# Side-chain choices in a minibinder against a SiaC family protein

The target is a SiaC family regulatory phosphoprotein domain-containing protein from Bacteroidota.

Target sequence: MDNLLIEGTINTPKIDFNATTNLLKIWGRSIPEHPINFYKPIENWLDTYITTSPEEITLEIYLDYLNTHSTECMYILLKKLANYQSTLSKNVKVVWLYDEDDEDMESMGEDISDIVKLPIELKTL

Starting binder: SEAQRREDARLLRASQAELQEIQDLIAETRRAGGESERAQEFYELLQRAIVRTKQRIAEYRARLAQ

Co-folded model of the target and the binder:
Amino acid sequence: MDNLLIEGTINTPKIDFNATTNLLKIWGRSIPEHPINFYKPIENWLDTYITTSPEEITLEIYLDYLNTHSTECMYILLKKLANYQSTLSKNVKVVWLYDEDDEDMESMGEDISDIVKLPIELKTL
Amino acid sequence: SEAQRREDARLLRASQAELQEIQDLIAETRRAGGESERAQEFYELLQRAIVRTKQRIAEYRARLAQ
């Protein structure tokens, strides 16, 4: 299947999902004007990618800001990975990167991990 | 300093706007069918965000009251 590459903007993150290496990256800032429209192709790609049954997935996320509507979209993506891991016993690694002094982003990563039941490695950038 | 007070005031206003956005999203999610397990999990995530945002608002208000 094809890789997904969406260039970042000042208000939307760069998306670099590589189906060959199983390394998925989200990097930047997420305050899109239309969050559902921005994230829908990403959700569709992930749904297709999961049907290929990758044995290992690594998702790296760095966001210096995430608005509330983007939080819902991020929850949807991570819930898909949590369900994939739990139902098919696959190895899913999520790394949540945040700036050292960004306590809000650190706390958000902790909350998402707890609620979606997906272990997330919290790392400062 | 005066620069710090201006930044705290800006952050307070930003946090108040964020709190309002979270509350609006809760209402929107409820209208869209807020009884599913997915909706309940998202409500819990938003409730935790409310707690964090209210704590930041209280901290900035306390710093500005000095």

All structures and binding effects described here are predicted by computation, and none has been measured experimentally.

## The surface around target Tyr75 and Thr68

The first mutant changes Glu41 to Trp in helix 2 of the binder. The glutamate hydrogen-bonds to target Tyr75, lies against that residue and Ile115, and forms a salt bridge with Lys79. The modelled interaction gets weaker, so the starting design remains the parent, the sequence on which further mutations are made. The mutant cannot be placed reliably on the target, plausibly because a bulky, neutral ring cannot replace the charge pairing.

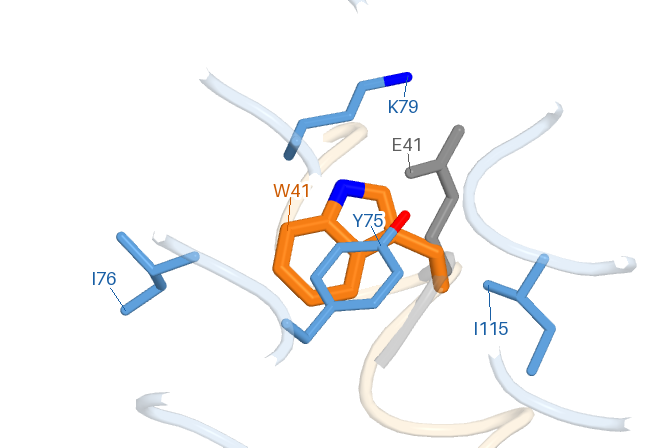
Glu41 to Trp, with the old side chain in gray, the new one in orange, and target Tyr75, Ile76, Lys79 and Ile115 in blue. Throughout, dashed lines are the polar contacts of just the one model drawn; the description keeps to bonds found in a majority of the models.

The neighboring mutation, Phe42 to Leu, removes a ring that rests on target Glu72 and Tyr75. It is predicted to be advantageous and enters the parent. Leu42 touches only Glu72, and a backbone hydrogen bond between binder Arg38 and target Tyr75 disappears. The smaller side chain may fit more easily, but the contacts alone do not explain the gain.

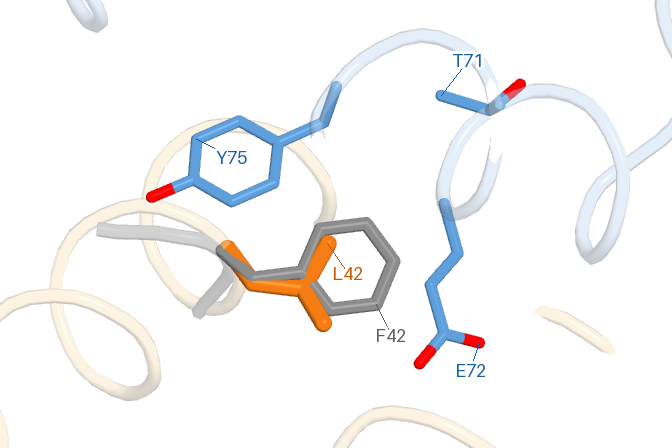
Phe42 to Leu, beside target Thr71, Glu72 and Tyr75.

In binder helix 1, Glu21 to Gln neutralizes a side chain that only grazes target Thr68. Predicted binding is essentially unchanged, and the parent keeps Glu21. The glutamine makes the same marginal contact, which suggests that the charge matters little here.

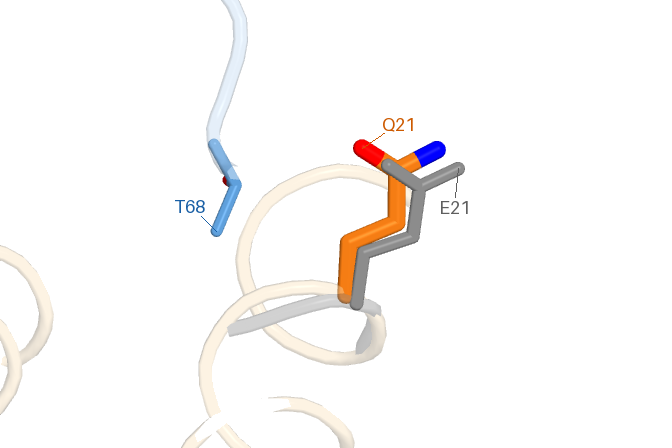
Glu21 to Gln, near target Thr68.

## The acidic patch and the loop at target Tyr65

Arg48 to Tyr replaces a helix 2 residue that lies across target Asp111 and Ile115 and forms salt bridges with Asp111 and Asp114. The mutation is predicted to be severely damaging and is dropped. No dependable bound arrangement emerges, probably because tyrosine offers no positive charge to the aspartates.

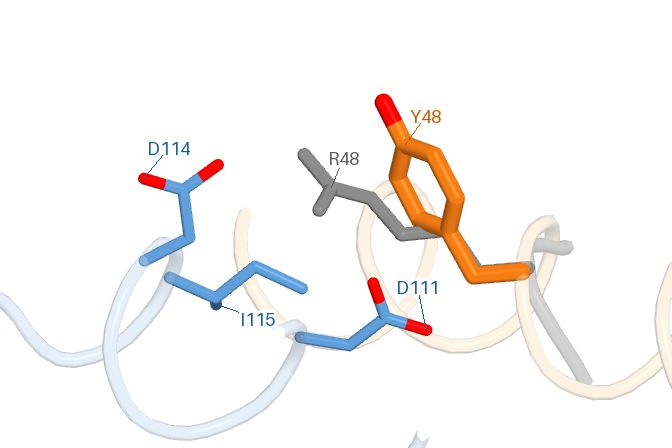
Arg48 to Tyr, overlaid on the parent's pose, with target Asp111, Asp114 and Ile115.

One helical turn along, Arg52 to Tyr alters a residue that touches target Ser107 and Met108 and pairs with Asp111. The modelled interaction becomes much weaker, and Arg52 stays. The mutant's position on the target is uncertain, but the loss of charge is again a likely cause.

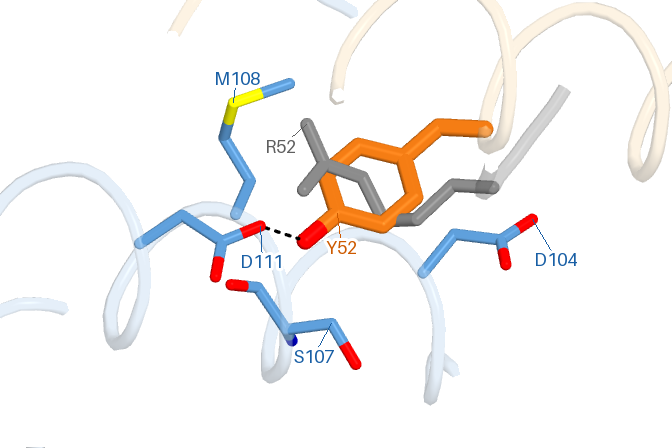
Arg52 to Tyr, with target Asp104, Ser107, Met108 and Asp111.

Glu18 to Arg reverses the charge of a helix 1 residue that hydrogen-bonds to target Tyr65. The modelled interaction gets stronger, and this mutant becomes the parent. Arg18 keeps the bond to Tyr65 and adds a hydrogen bond to the backbone of Leu66 in the same target loop. Arginine is long and, unlike glutamate, can donate to a backbone carbonyl, which may account for the gain.

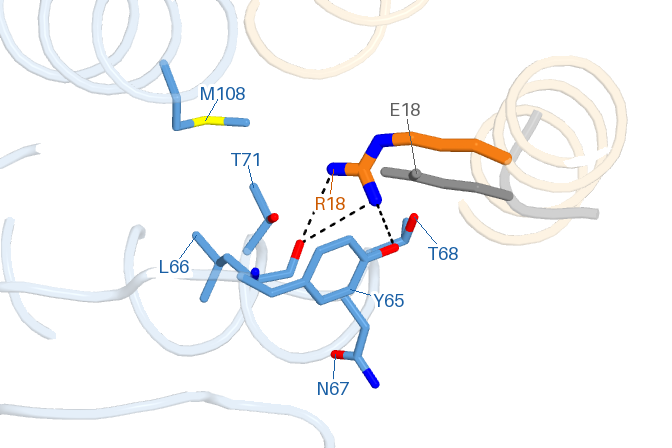
Glu18 to Arg, with target residues including Tyr65, Leu66, Asn67 and Thr68.

## Charged positions along binder helix 2

In this parent, binder Arg52 touches target Ser107 and pairs with Asp111. Changing Arg52 to Pro is predicted to be highly damaging, and the mutant is set aside. The proline scarcely reaches target Asp104, and a new salt bridge between binder Glu37 and target Lys79 does not compensate. Besides removing the charge, proline lacks a backbone amide hydrogen and may distort the helix.

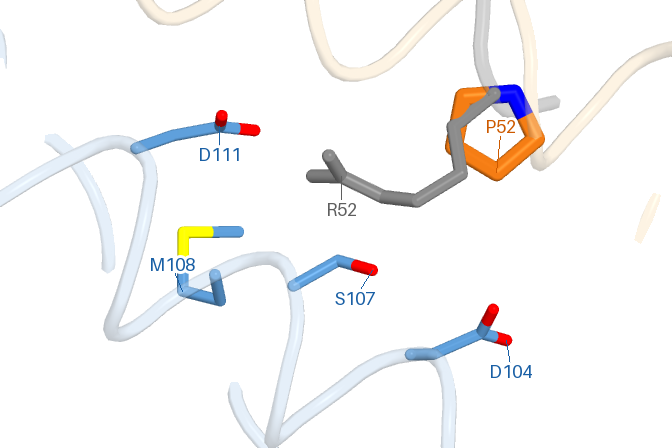
Arg52 to Pro, with target Asp104, Ser107, Met108 and Asp111.

Glu41 to Met puts a flexible, nonpolar side chain in place of the acid that engages target Tyr75, Lys79 and Ile115. The modelled interaction weakens sharply, so Glu41 is retained. As with tryptophan, the binder has no well-defined placement, which points to the missing carboxylate more than to excess bulk.

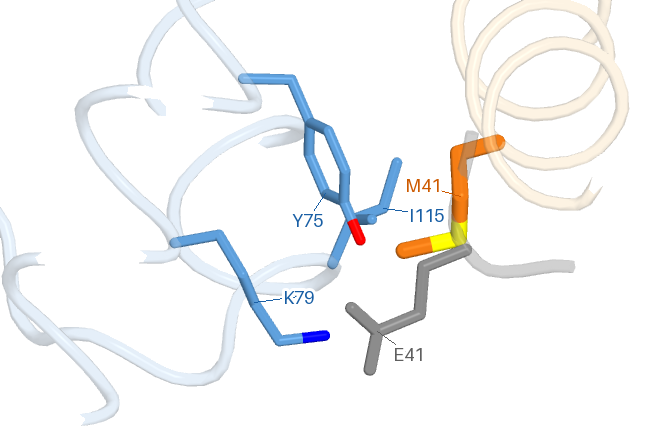
Glu41 to Met, beside target Tyr75, Lys79 and Ile115.

Arg52 to Gln substitutes a neutral, polar residue for the partner of target Ser107 and Asp111. The predicted damage is large, and the parent stands. Gln52 contacts target Asp104 instead. An amide's capacity for hydrogen bonding apparently cannot stand in for the salt bridge.

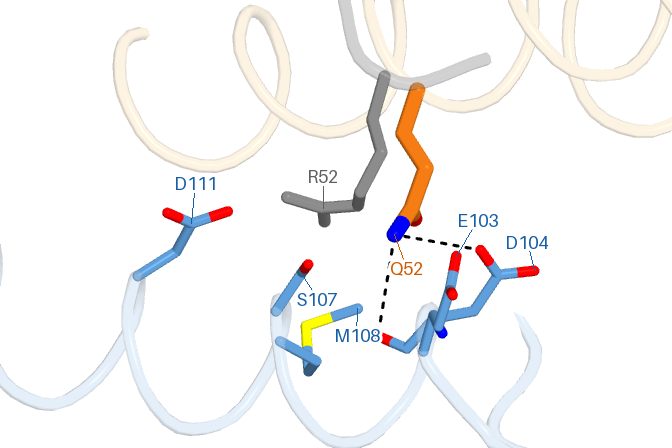
Arg52 to Gln, with target Glu103, Asp104, Ser107, Met108 and Asp111.

With Arg52 to Ile, the same partner of target Ser107 and Asp111 becomes a branched hydrocarbon. The modelled interaction is weaker, and the mutation is not kept. Ile52 leans on target Asp104, while binder Leu45 gains contact with target Tyr75. This packing seems insufficient to repay the lost charge pair.

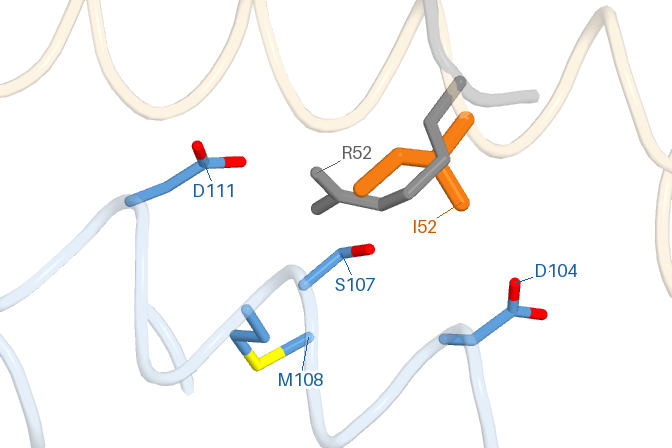
Arg52 to Ile, near target Asp104, Ser107, Met108 and Asp111.

Arg52 to Tyr is now made in the parent carrying Arg18, where Arg52 meets target Ser107 and Asp111. It is predicted to be damaging, though less so than in the earlier parent, and is discarded. Tyr52 keeps contact with Ser107 but cannot form the salt bridge, the likely source of the penalty.

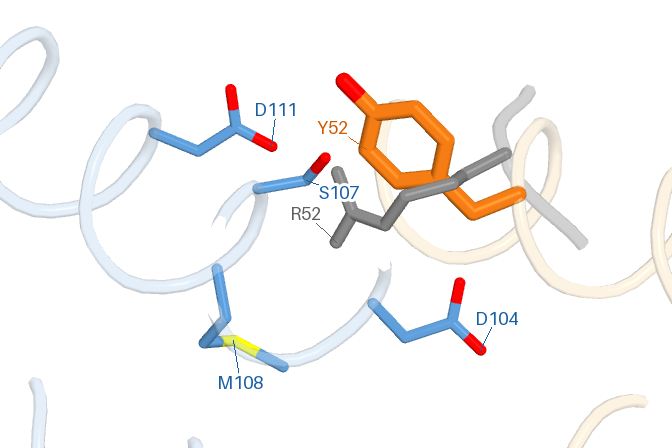
Arg52 to Tyr, beside target Asp104, Ser107, Met108 and Asp111.

## Binder helix 1 opposite target Thr68

Ile22 to Gln exchanges a hydrophobic residue seated against target Thr68 for a polar one. The mutation is predicted to be advantageous and is carried forward. Gln22 only brushes Thr68, but contacts appear elsewhere: binder Glu21 with target Thr68, binder Leu45 with target Met108, and binder Arg52 with target Asp104. Easing the packing here may let both helices settle more closely.

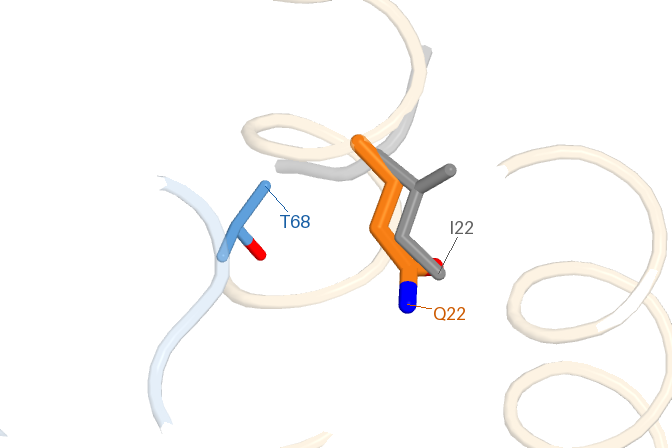
Ile22 to Gln, near target Thr68.

Gln22 to Leu makes this position, now hardly in contact with target Thr68, hydrophobic again. The modelled interaction gets weaker, so Gln22 stays. Leucine restores the packing against Thr68 and binder Arg56 gains a salt bridge with target Glu103, but binder Arg52 loses target Asp104. Together with isoleucine, this suggests that a snug local contact can come at the expense of the overall fit.

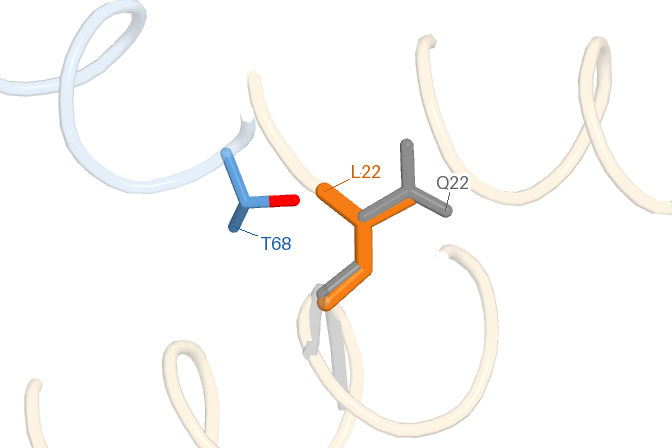
Gln22 to Leu, beside target Thr68.

## The hydrophobic center and its surroundings

Leu45 to Lys changes a helix 2 residue nestled among target Thr71, Tyr75, Met108, Asp111, Ile112 and Ile115. It is predicted to be strongly damaging and is rejected. No convincing complex results, presumably because burying a charge among mostly nonpolar neighbors is costly, even with Asp111 nearby.

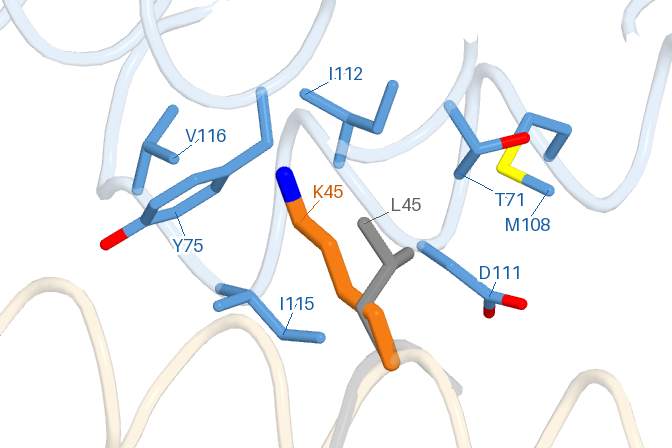
Leu45 to Lys, overlaid on the parent's pose, with target residues including Tyr75, Met108, Ile112 and Ile115.

Gln23 to Glu adds a negative charge at a helix 1 position with no persistent target contact. The change is predicted to be tolerated, with no clear benefit, and the parent keeps Gln23. Glu23 likewise makes no lasting contact, consistent with the neutral result, although binder Arg56 picks up a salt bridge with target Glu103.

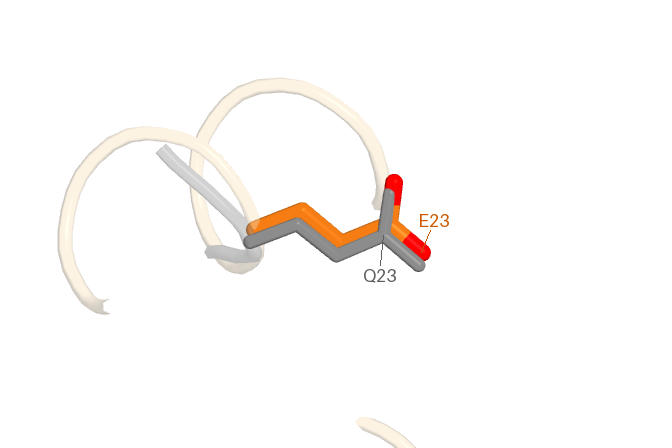
Gln23 to Glu, with no target residue close enough to draw.

Leu45 to Tyr enlarges the binder residue enclosed by target Met108, Ile112, Ile115 and their neighbors. The modelled interaction becomes far weaker, and leucine remains. Tyr45 keeps leucine's partners except for target Tyr75, while binder Glu21 loses target Thr68 and binder Arg52 loses target Asp104. The larger, hydroxyl-bearing ring probably fits poorly and shifts the binder.

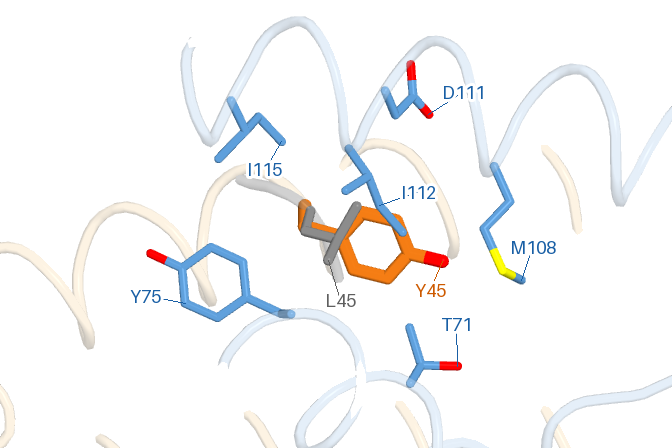
Leu45 to Tyr, among target Thr71, Tyr75, Met108, Asp111, Ile112 and Ile115.

Arg52 to Met keeps a long side chain where arginine lies along target Asp104 and Ser107 and pairs with Asp111. Predicted binding weakens, leaving the parent unchanged. Met52 preserves the packing without the salt bridge, which again implicates the charge. Elsewhere, binder Leu45 loses target Met108 and binder Arg56 pairs with target Glu103.

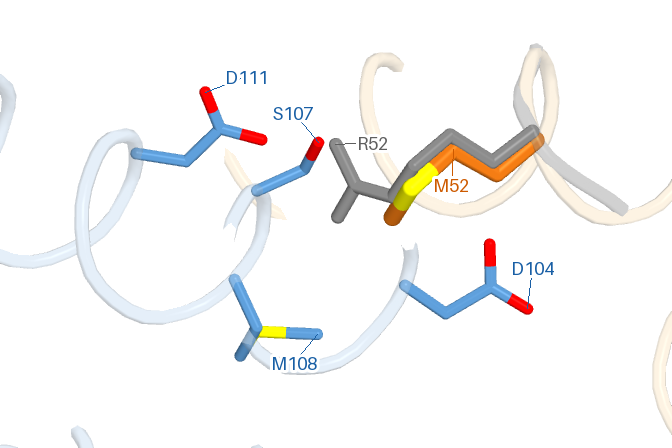
Arg52 to Met, with target Asp104, Ser107, Met108 and Asp111.

Glu41 to Asp shortens the acid that engages target Tyr75, Lys79 and Ile115. The modelled interaction stays about level, so the parent retains Glu41. Aspartate reproduces the glutamate's contacts, supporting the inference that the carboxylate is what counts. Binder Glu37 and Arg38 gain salt bridges with target Lys79 and Glu72 respectively, as does binder Arg56 with target Glu103, while binder Leu25 loses target Glu72. Extra salt bridges thus need not strengthen predicted binding.

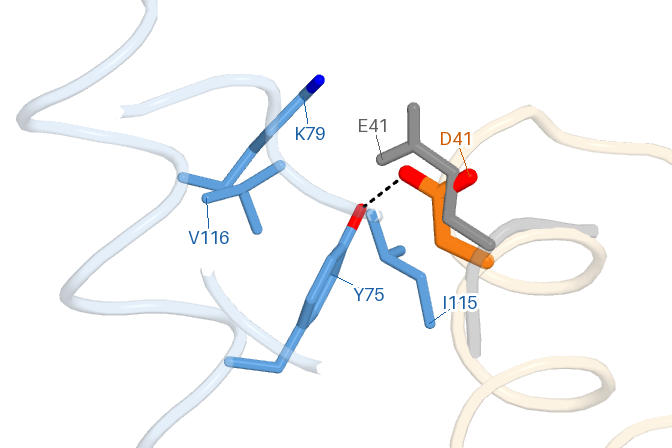
Glu41 to Asp, beside target Tyr75, Lys79, Ile115 and Val116.

## The interface as a whole

The best design combines Phe42 to Leu, Glu18 to Arg and Ile22 to Gln. Its modelled interaction is much stronger than that of the starting binder, and its interface is predicted with confidence.

Final binder: SEAQRREDARLLRASQARLQEQQDLIAETRRAGGESERAQELYELLQRAIVRTKQRIAEYRARLAQ

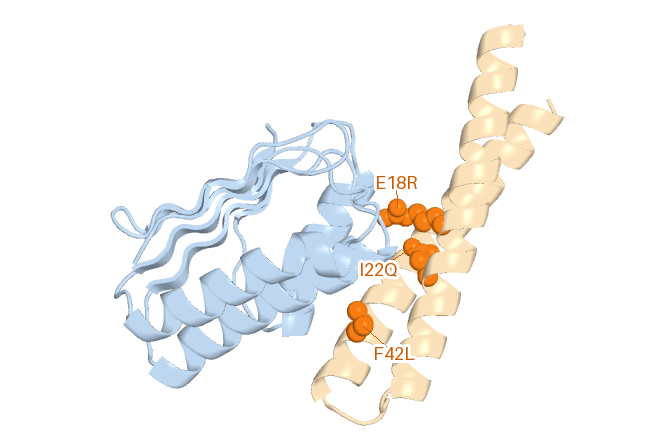
The final complex, with the target in pale blue, the binder in pale orange, and side chains that differ from the start as orange spheres.

The predictions favor a binder whose helix 2 presents a compact hydrophobic residue flanked by complementary charges. Leu45 fills the site around target Met108, Ile112 and Ile115. On one side, glutamate or aspartate at position 41 meets target Tyr75 and Lys79. On the other, Arg48 and Arg52 pair with target Asp111, and Arg48 also with Asp114. Binder Arg56 pairs with target Asp104, though no mutant tests its contribution.

Leucine is preferred over phenylalanine at binder position 42. On helix 1, the models favor arginine at 18 to reach the target loop and glutamine at 22 beside target Thr68, while positions 21 and 23 accept either glutamate or glutamine. They disfavor neutral replacements at 41, 48 and 52, a positive charge or bulky ring at 45, and a branched hydrophobic residue at 22.